The target is a bacterial HicB-like antitoxin domain-containing protein.

Target sequence: MKFIYPAVFKKKTDGGYAAYFPDLEFCEASGETLDDAIDNANEAARTWITVELEEDEPILPHVSDPEDILLAEDELIRNISVNIRFYEGWDE

Starting nanobody, numbered sequentially along the chain: EVQLVESGGGLVQPGGSLRLSCAASGFTFSDSISIGWVRRAPGKGEELVARYSSLLDSTSYADSVKGRFTISADISKNTAYLQMNSLRVEDTAVYYCARLPGAFFLRISFIEYWGQGTLVTVSS

Structure prediction before any mutation:
């Protein structure tokens, strides 16, 4: 299954980027470059969604429209696409 | 050696306030870390009531405590705090400070390090 959530990337003062997902509570990532931070944000979102889907009654959050998200001057936004494969016994 | 030492628990009347402290050693809050407060009430499972991430100075709260509890950290003292206001009888529990794994923590079962706990009793 494919899931798409916007992530906000903030340039850090020491270089690199920190990322958060407005819709995925406490889902954060960082990287030394934007590309690294995007890759790490993808993995963080994959983990976040996978754990939520393991709940007895999973509730995935609403997906915000990137245009509705207020950004600071040092922030940018990217949609993060996550593909999660389900197999019989996949939680092993 | 990583250690977390909780303090500040006690007996308080409903509507009262307490501030819990969590002194950390063996790591520093200036390293990208997450700290949480987990409580265990008798006959109940563990509940993560508050989290703090140093990466973005971000916080998150369980619905049961939102608006009443505030987590904070003093990086210079390597100490986290839980300010508990408007306490209710159902807040009675042992409160644990916990270091949470990485930048994305989703489950109590992923907690790496726990303190010994401090008892909070809310009773008239």
């Amino acid at each position: 299954m494919k899931f798409i959530y916007p992530a906000v990337f903030k340039k850090k003062t020491d270089g690199g980027y920190a990322a958060y997902f407005p819709d995925l509570e406490f889902c954060e990532a960082s990287g030394e470059t934007l590309d690294d931070a995007i890759d790490n944000a993808n993995e963080a979102a994959r983990t976040w969604i996978t754990v939520e889907l393991e709940e007895d009654e999973p509730i995935l959050p609403h997906v915000s429209d990137p245009e509705d998200i207020l950004l600071a001057e040092d922030e940018l936004i990217r949609n993060i696409s996550v593909n999660i494969r389900f197999y019989e016994g996949w939680d092993e | 050696e990583v250690q977390l030492v909780e303090s500040g628990g006690g007996l308080v009347q409903p509507g009262g306030s307490l501030r819990l402290s969590c002194a950390a050693s063996g790591f520093t809050f200036s390293d990208s870390i997450s700290i949480g407060w987990v409580r265990r009430a008798p006959g109940k499972g563990e509940e993560l009531v508050a989290r703090y991430s140093s990466l973005l100075d971000s916080t998150s709260y369980a619905d049961s405590v939102k608006g009443r509890f505030t987590i904070s950290a003093d990086i210079s003292k390597n100490t986290a705090y839980l300010q508990m206001n408007s306490l209710r009888v159902e807040d009675t529990a042992v409160y644990y400070c916990a270091r949470l794994p990485g930048a994305f923590f989703l489950r109590i079962s992923f907690i790496e390090y726990w303190g010994q706990g401090t008892l909070v009793t809310v009773s008239s």

All structures and outcomes here are computed predictions, and none is measured.

The first variant changes binder Leu56 to Phe in CDR2 and Phe105 to Pro in CDR3, and is predicted to be a better binder than the starting sequence. Phe56 keeps the leucine's contacts with target Ala18, Tyr20 and Glu28 and adds Ala19. Where Phe105 only grazes target Phe26, Pro105 rests against Trp48 and Val51 on a target helix. Both substitutions add nonpolar contact, so either could account for the gain. This variant becomes the parent sequence.

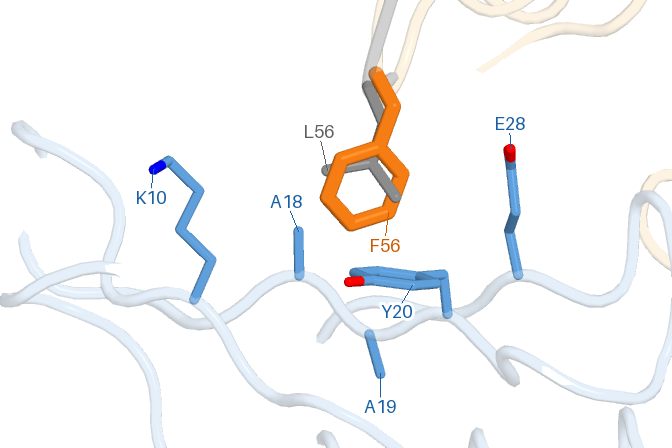
Binder Leu56 to Phe, with the old side chain gray, the new one orange, and target Ala18, Ala19, Tyr20 and Glu28 blue. Each close-up shows one of several predicted models, with close polar atoms joined by dashes; the text counts only contacts that most of the models share.

In the variant with Tyr52 to Phe and Phe56 to Ile, both in CDR2, predicted binding is weaker than in the parent sequence. No reliable pose emerges. Binder Tyr52 has only marginal contact with target Phe26, so losing the broad ring at 56 is the likelier cause, though the two are not separated. Like every variant that fails to improve on its parent, this one is dropped.

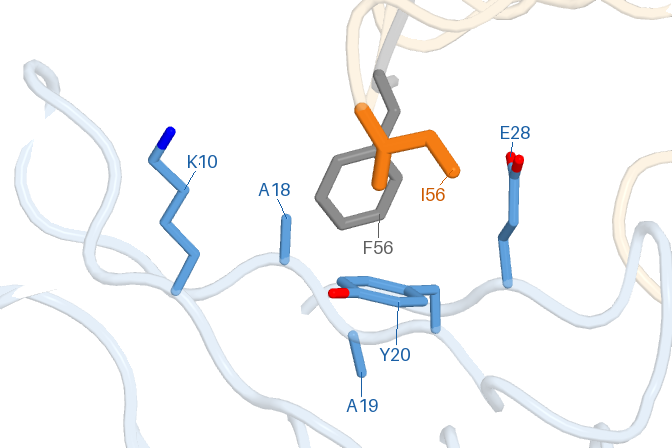
Binder Phe56 to Ile beside target Ala18, Ala19, Tyr20 and Glu28.

With Phe56 to Trp and Ala103 to Met in place, modelled binding is far weaker than for the parent sequence, and the binder cannot be placed with confidence. In the parent, Phe56 lies against the target's strands and CDR3 Ala103 against target Ala44. Both replacements are larger, and either may overfill its site.

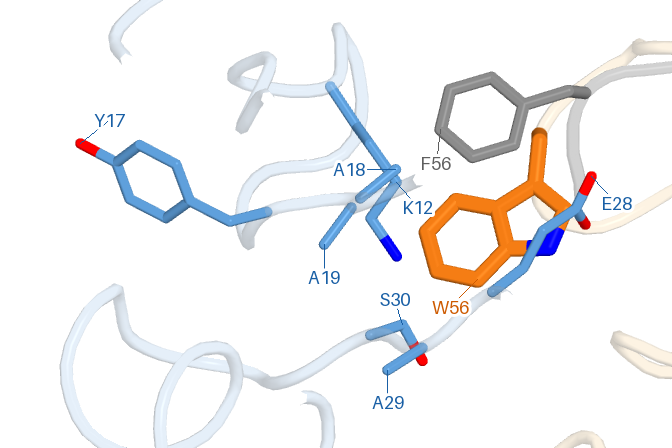
Binder Phe56 to Trp near target Ala18, Ala19, Glu28 and Ser30.

Arg107 to Tyr, in CDR3, has a roughly neutral influence on predicted binding. The arginine forms salt bridges with target Glu52 and Glu55, whereas the tyrosine leans on target Val51 and hydrogen-bonds to Glu54. The new contacts seem to offset the lost charge pairing, and the parent sequence keeps Arg107.

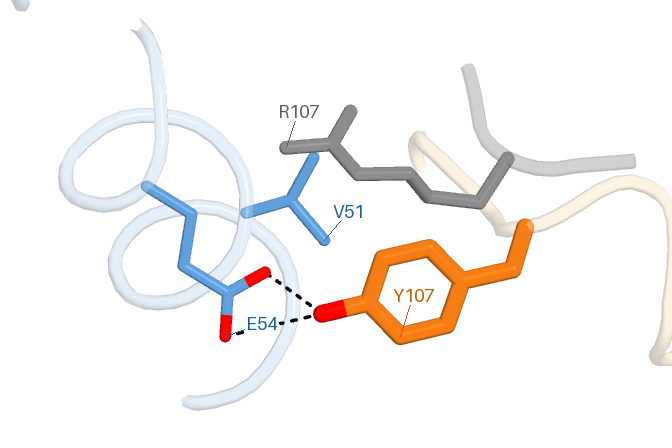
Binder Arg107 to Tyr with target Val51 and Glu54, the old binder overlaid on the new pose.

The variant with Leu55 to Tyr and Ala103 to Tyr is predicted to be a far worse binder than the parent sequence. It has no dependable pose. In the parent, CDR2 Leu55 fits against target Ala18, Ala29 and Ser30, and binder Ala103 against target Ala44. Packing so close to small residues may leave too little room for a tyrosine ring at one or both sites.

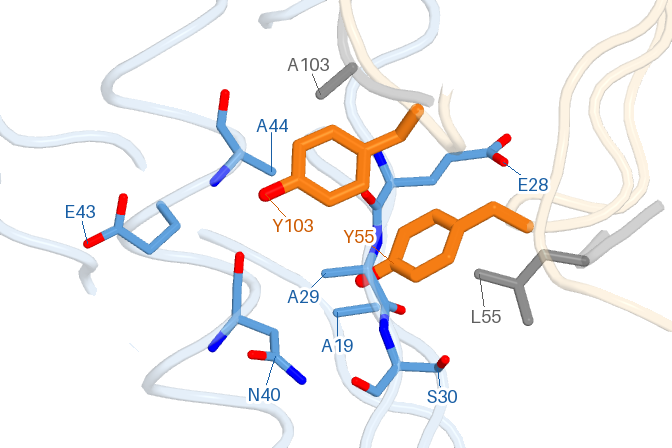
Binder Leu55 to Tyr and Ala103 to Tyr, overlaid on the earlier pose, with target Ala29, Ser30 and Ala44.

In the Ala103 to Asn variant, computed binding is stronger than in the parent sequence. Asn103 retains the contact with target Ala44, hydrogen-bonds to the backbone of target Glu28, and pairs its own backbone with that of target Phe26. A compact amide appears well suited to the exposed main chain here. Asn103 joins the parent sequence.

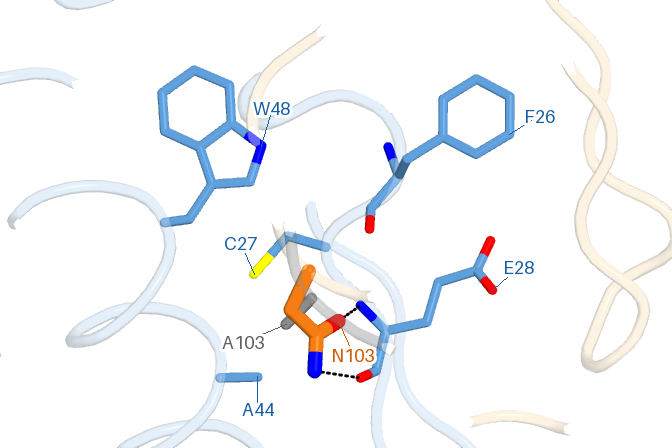
Binder Ala103 to Asn among target Phe26, Glu28, Ala44 and Trp48.

With Thr59 to Glu and Arg107 to Asn in place, binding is expected to be weaker than for the parent sequence. CDR2 Thr59 just brushes target Phe26, and Glu59 finds no lasting partner. Asn107 gives up the salt bridges to target Glu52 and Glu55 and, unlike tyrosine, offers little in return. Both substitutions also make the binder more negative, which probably suits this acidic surface poorly.

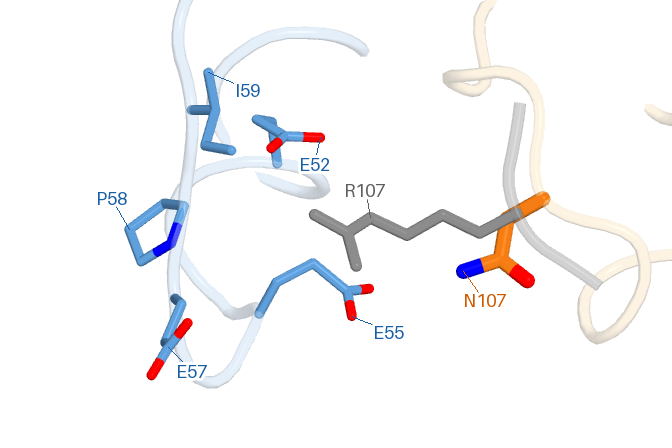
Binder Arg107 to Asn near target Glu52, Glu55 and Glu57.

Asn103 to Asp strongly disfavors binding in the prediction, leaving no credible pose. Aspartate is about the size of asparagine, but its charged side chain cannot donate a hydrogen bond. It likely forfeits the bond to the backbone of target Glu28 while burying a negative charge near that acidic residue.

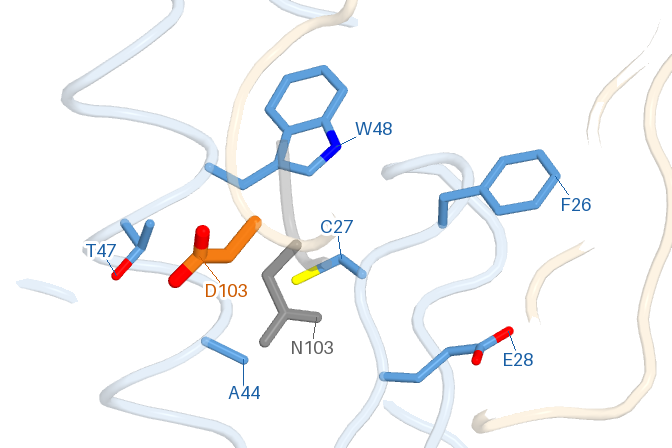
Binder Asn103 to Asp, overlaid on the earlier pose, with target Phe26, Glu28, Ala44 and Trp48.

The CDR3 variant with Phe104 to Ile and Ser109 to Pro is modelled as a worse binder than the parent sequence. Ile104 keeps the phenylalanine's contact with target Val51 but loses Thr47, and Pro109 loses the serine's faint contact with target Glu55. Binder Leu106 newly reaches target Phe26. The cost could come from reduced packing at 104 or from proline constraining the loop.

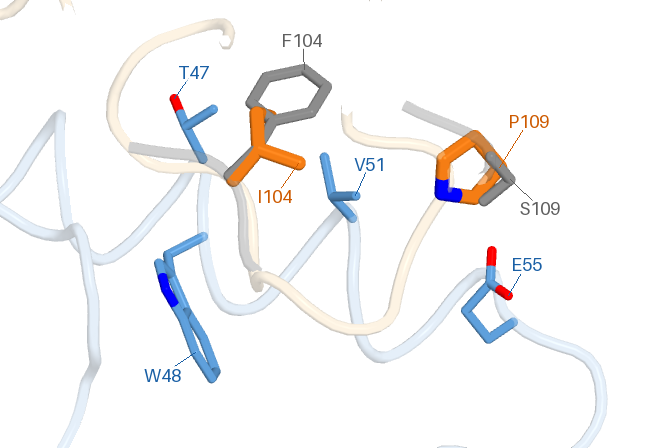
Binder Phe104 to Ile and Ser109 to Pro with target Thr47, Trp48, Val51 and Glu55.

In the variant with Ser58 to Tyr and Arg107 to Tyr, predicted binding is far weaker than in the parent sequence, and the pose is uncertain. Tyr107 alone is neutral in an earlier parent, so suspicion falls on CDR2 position 58. Its serine sits against target Phe26 and hydrogen-bonds to Glu28, an arrangement that a bulky ring probably cannot reproduce.

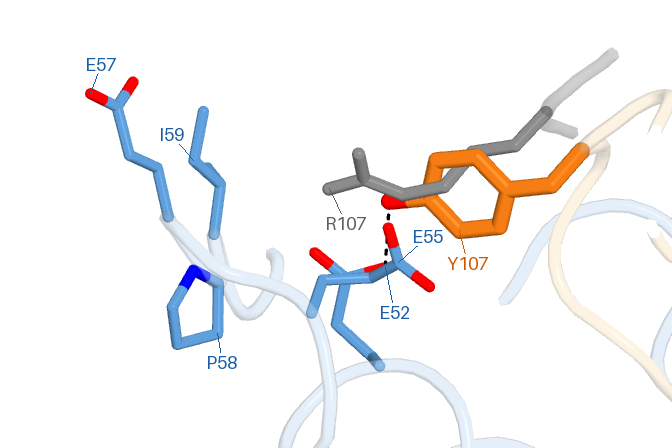
Binder Arg107 to Tyr near target Glu52, Glu55 and Glu57.

With Pro105 to Tyr in place, computed binding is weaker than for the parent sequence. Proline nestles against target Trp48, Val51 and Glu52, while tyrosine merely skims Phe26 and Trp48. The binder shifts, so that its Leu55 leaves target Glu28 and Ala29 and its Asn103 loses the backbone bond to target Phe26. A poor fit at 105 thus seems to disturb both binding loops.

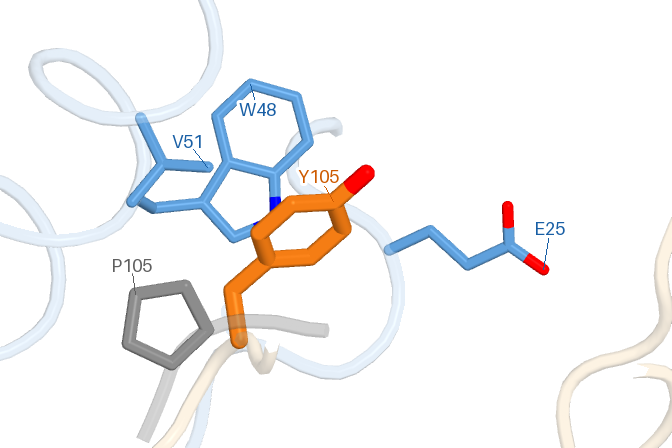
Binder Pro105 to Tyr with target Glu25, Trp48 and Val51, the old binder overlaid on the new pose.

Phe104 to Val together with Leu106 to Phe favors binding in the model. Val104 keeps target Val51 and loses Thr47, while Phe106 lightly touches target Glu25 and Phe26, where the leucine has no stable contact. Elsewhere, hydrogen bonds appear from binder Ser60 to target Glu25 and from binder Arg107 to the backbone of target Glu57. The local contacts hardly explain the gain, and neither substitution can be credited alone. Both enter the parent sequence.

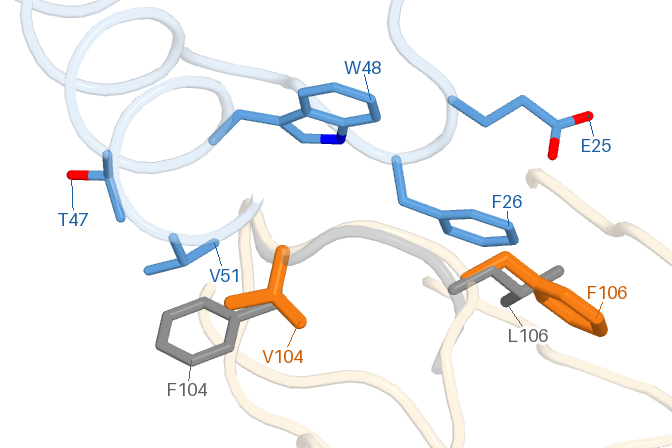
Binder Phe104 to Val and Leu106 to Phe with target Glu25, Phe26, Thr47 and Val51.

The variant with Leu55 to Phe and Pro105 to Met is predicted to be a far worse binder than the parent sequence. It yields no trustworthy pose. Phenylalanine may crowd the leucine's site on target Ala18, Glu28 and Ala29, and flexible methionine lacks the compact ring that proline sets against the target helix. Either or both could be responsible.

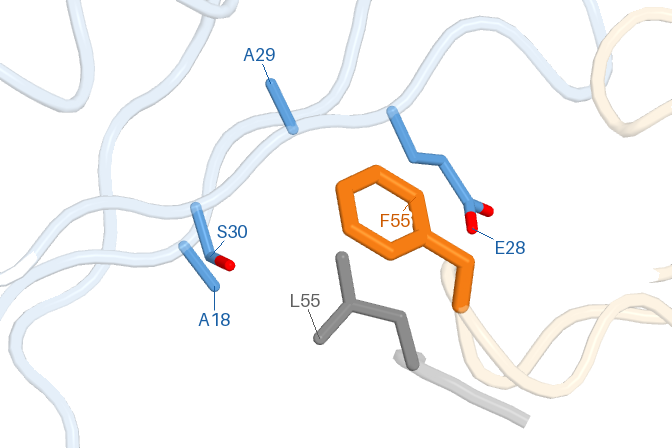
Binder Leu55 to Phe, overlaid on the earlier pose, with target Ala18, Glu28, Ala29 and Ser30.

In the Pro105 to Phe variant, modelled binding is weaker than in the parent sequence. Restoring the starting residue trades target Trp48, Val51 and Glu52 for Phe26, and binder Asn103 loses its hold on target Phe26, Glu28 and Ala44. New packing by binder Leu55, Arg107 and Phe110 apparently does not compensate.

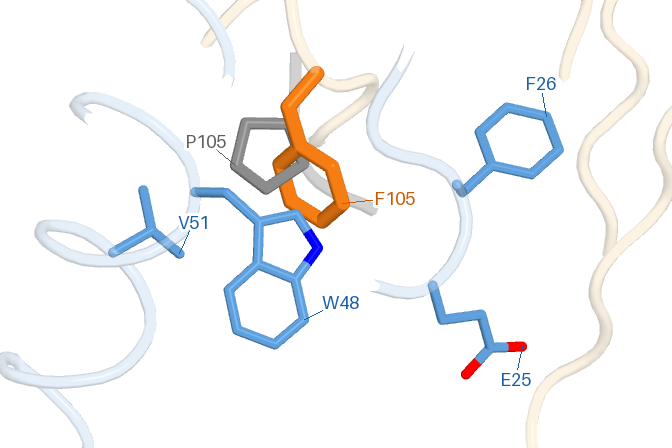
Binder Pro105 to Phe with target Phe26, Trp48 and Val51, the old binder overlaid on the new pose.

With Phe110 to Leu in place in CDR3, predicted binding is stronger than for the parent sequence. Leucine keeps the contact with target Val51 and drops the one with Glu55, while binder Leu55 gains target Ser30. The recently gained hydrogen bonds of binder Ser60 and Arg107 disappear, as does the contact of Pro105 with target Glu52. A smaller side chain may sit more easily against the helix, but the contacts give no clear explanation. Leu110 is carried forward.

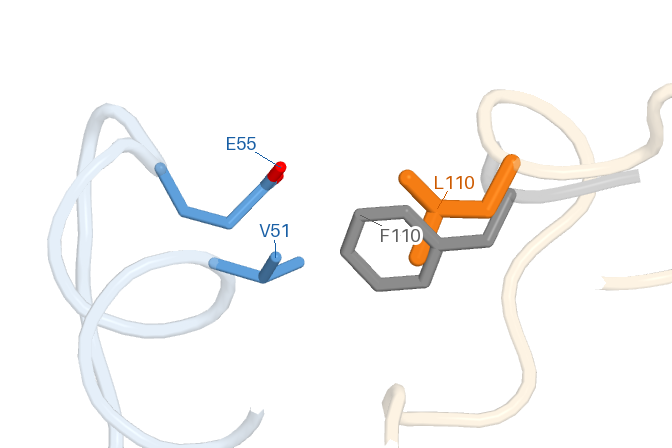
Binder Phe110 to Leu beside target Val51 and Glu55.

Pro105 to Phe, repeated in this new parent sequence, strongly disfavors predicted binding. Packing against target Trp48 and Val51 gives way to a glancing contact with Phe26, and the pose moves. Binder Asn103 again loses target Phe26, Glu28 and Ala44. Although binder Arg107 gains target Val51, binder Asp31 now approaches the like-charged target Asp14. The recurring losses suggest that proline helps hold Asn103 in position.

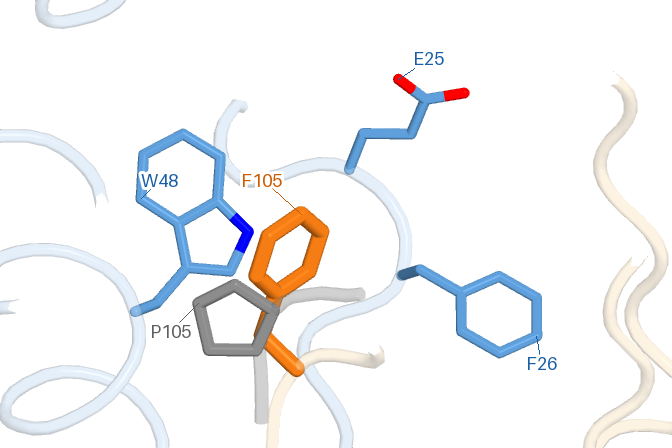
Binder Pro105 to Phe with target Glu25, Phe26 and Trp48, the old binder overlaid on the new pose.

The Ser58 to Arg variant is expected to be a worse binder than the parent sequence. Arginine still lies against target Phe26, but loses the hydrogen bond to Glu28 and forms no salt bridge in its place. Binder Asn103 also loses its bonds to the target backbone at Phe26, Glu28 and Trp48. Small size seems to matter more here than complementary charge.

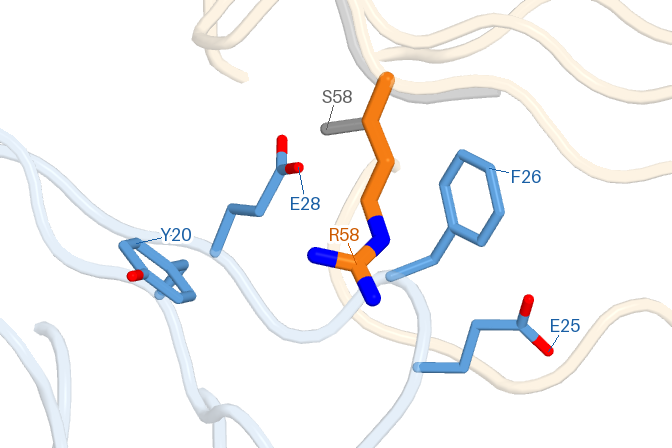
Binder Ser58 to Arg among target Tyr20, Glu25, Phe26 and Glu28.

The best design overall carries Leu56 to Phe, Ala103 to Asn, Phe104 to Val, Phe105 to Pro, Leu106 to Phe and Phe110 to Leu. It is predicted to bind far better than the starting nanobody, with a confidently modelled interface.

Final sequence: EVQLVESGGGLVQPGGSLRLSCAASGFTFSDSISIGWVRRAPGKGEELVARYSSLFDSTSYADSVKGRFTISADISKNTAYLQMNSLRVEDTAVYYCARLPGNVPFRISLIEYWGQGTLVTVSS

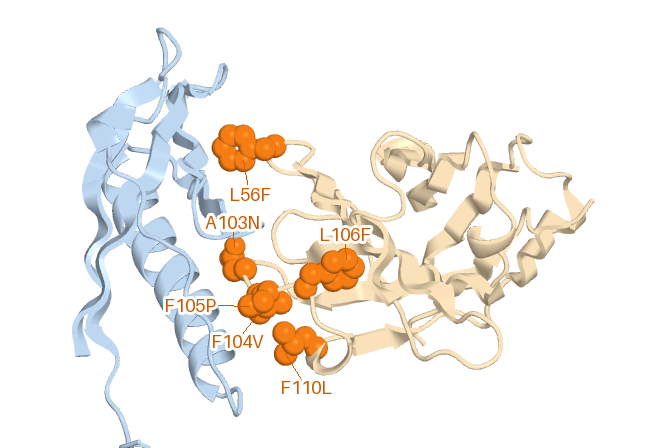
The whole final complex, with the target pale blue, the binder pale orange, and side chains that differ from the start as orange spheres.

The predictions favor a binder that covers the target's strands with CDR2 and its helix with CDR3. In CDR2, they favor leucine at 55 and phenylalanine at 56 around target Ala18, with small hydroxyl side chains at 53 and 58 bonding to target Glu28. These serines join binder Arg51 and Ser60 around target Phe26, although positions 51, 53 and 60 are untested.

In CDR3, the predictions favor a neutral amide at 103 to bond with the target backbone, proline at 105 against target Trp48 and Val51, and leucine at 110 against Val51. Arginine at 107 pairs with the target's glutamates, and tyrosine does about as well in the one variant that isolates it. Binder Val104 and Phe106 are supported only as a pair. The substitutions to avoid are aspartate at 103, aromatic rings at 105 and large side chains at 58. Variants with aromatics at 55, isoleucine or tryptophan at 56, bulky residues at 103 or asparagine at 107 also fare poorly in the predictions, though each of those comes with a second substitution.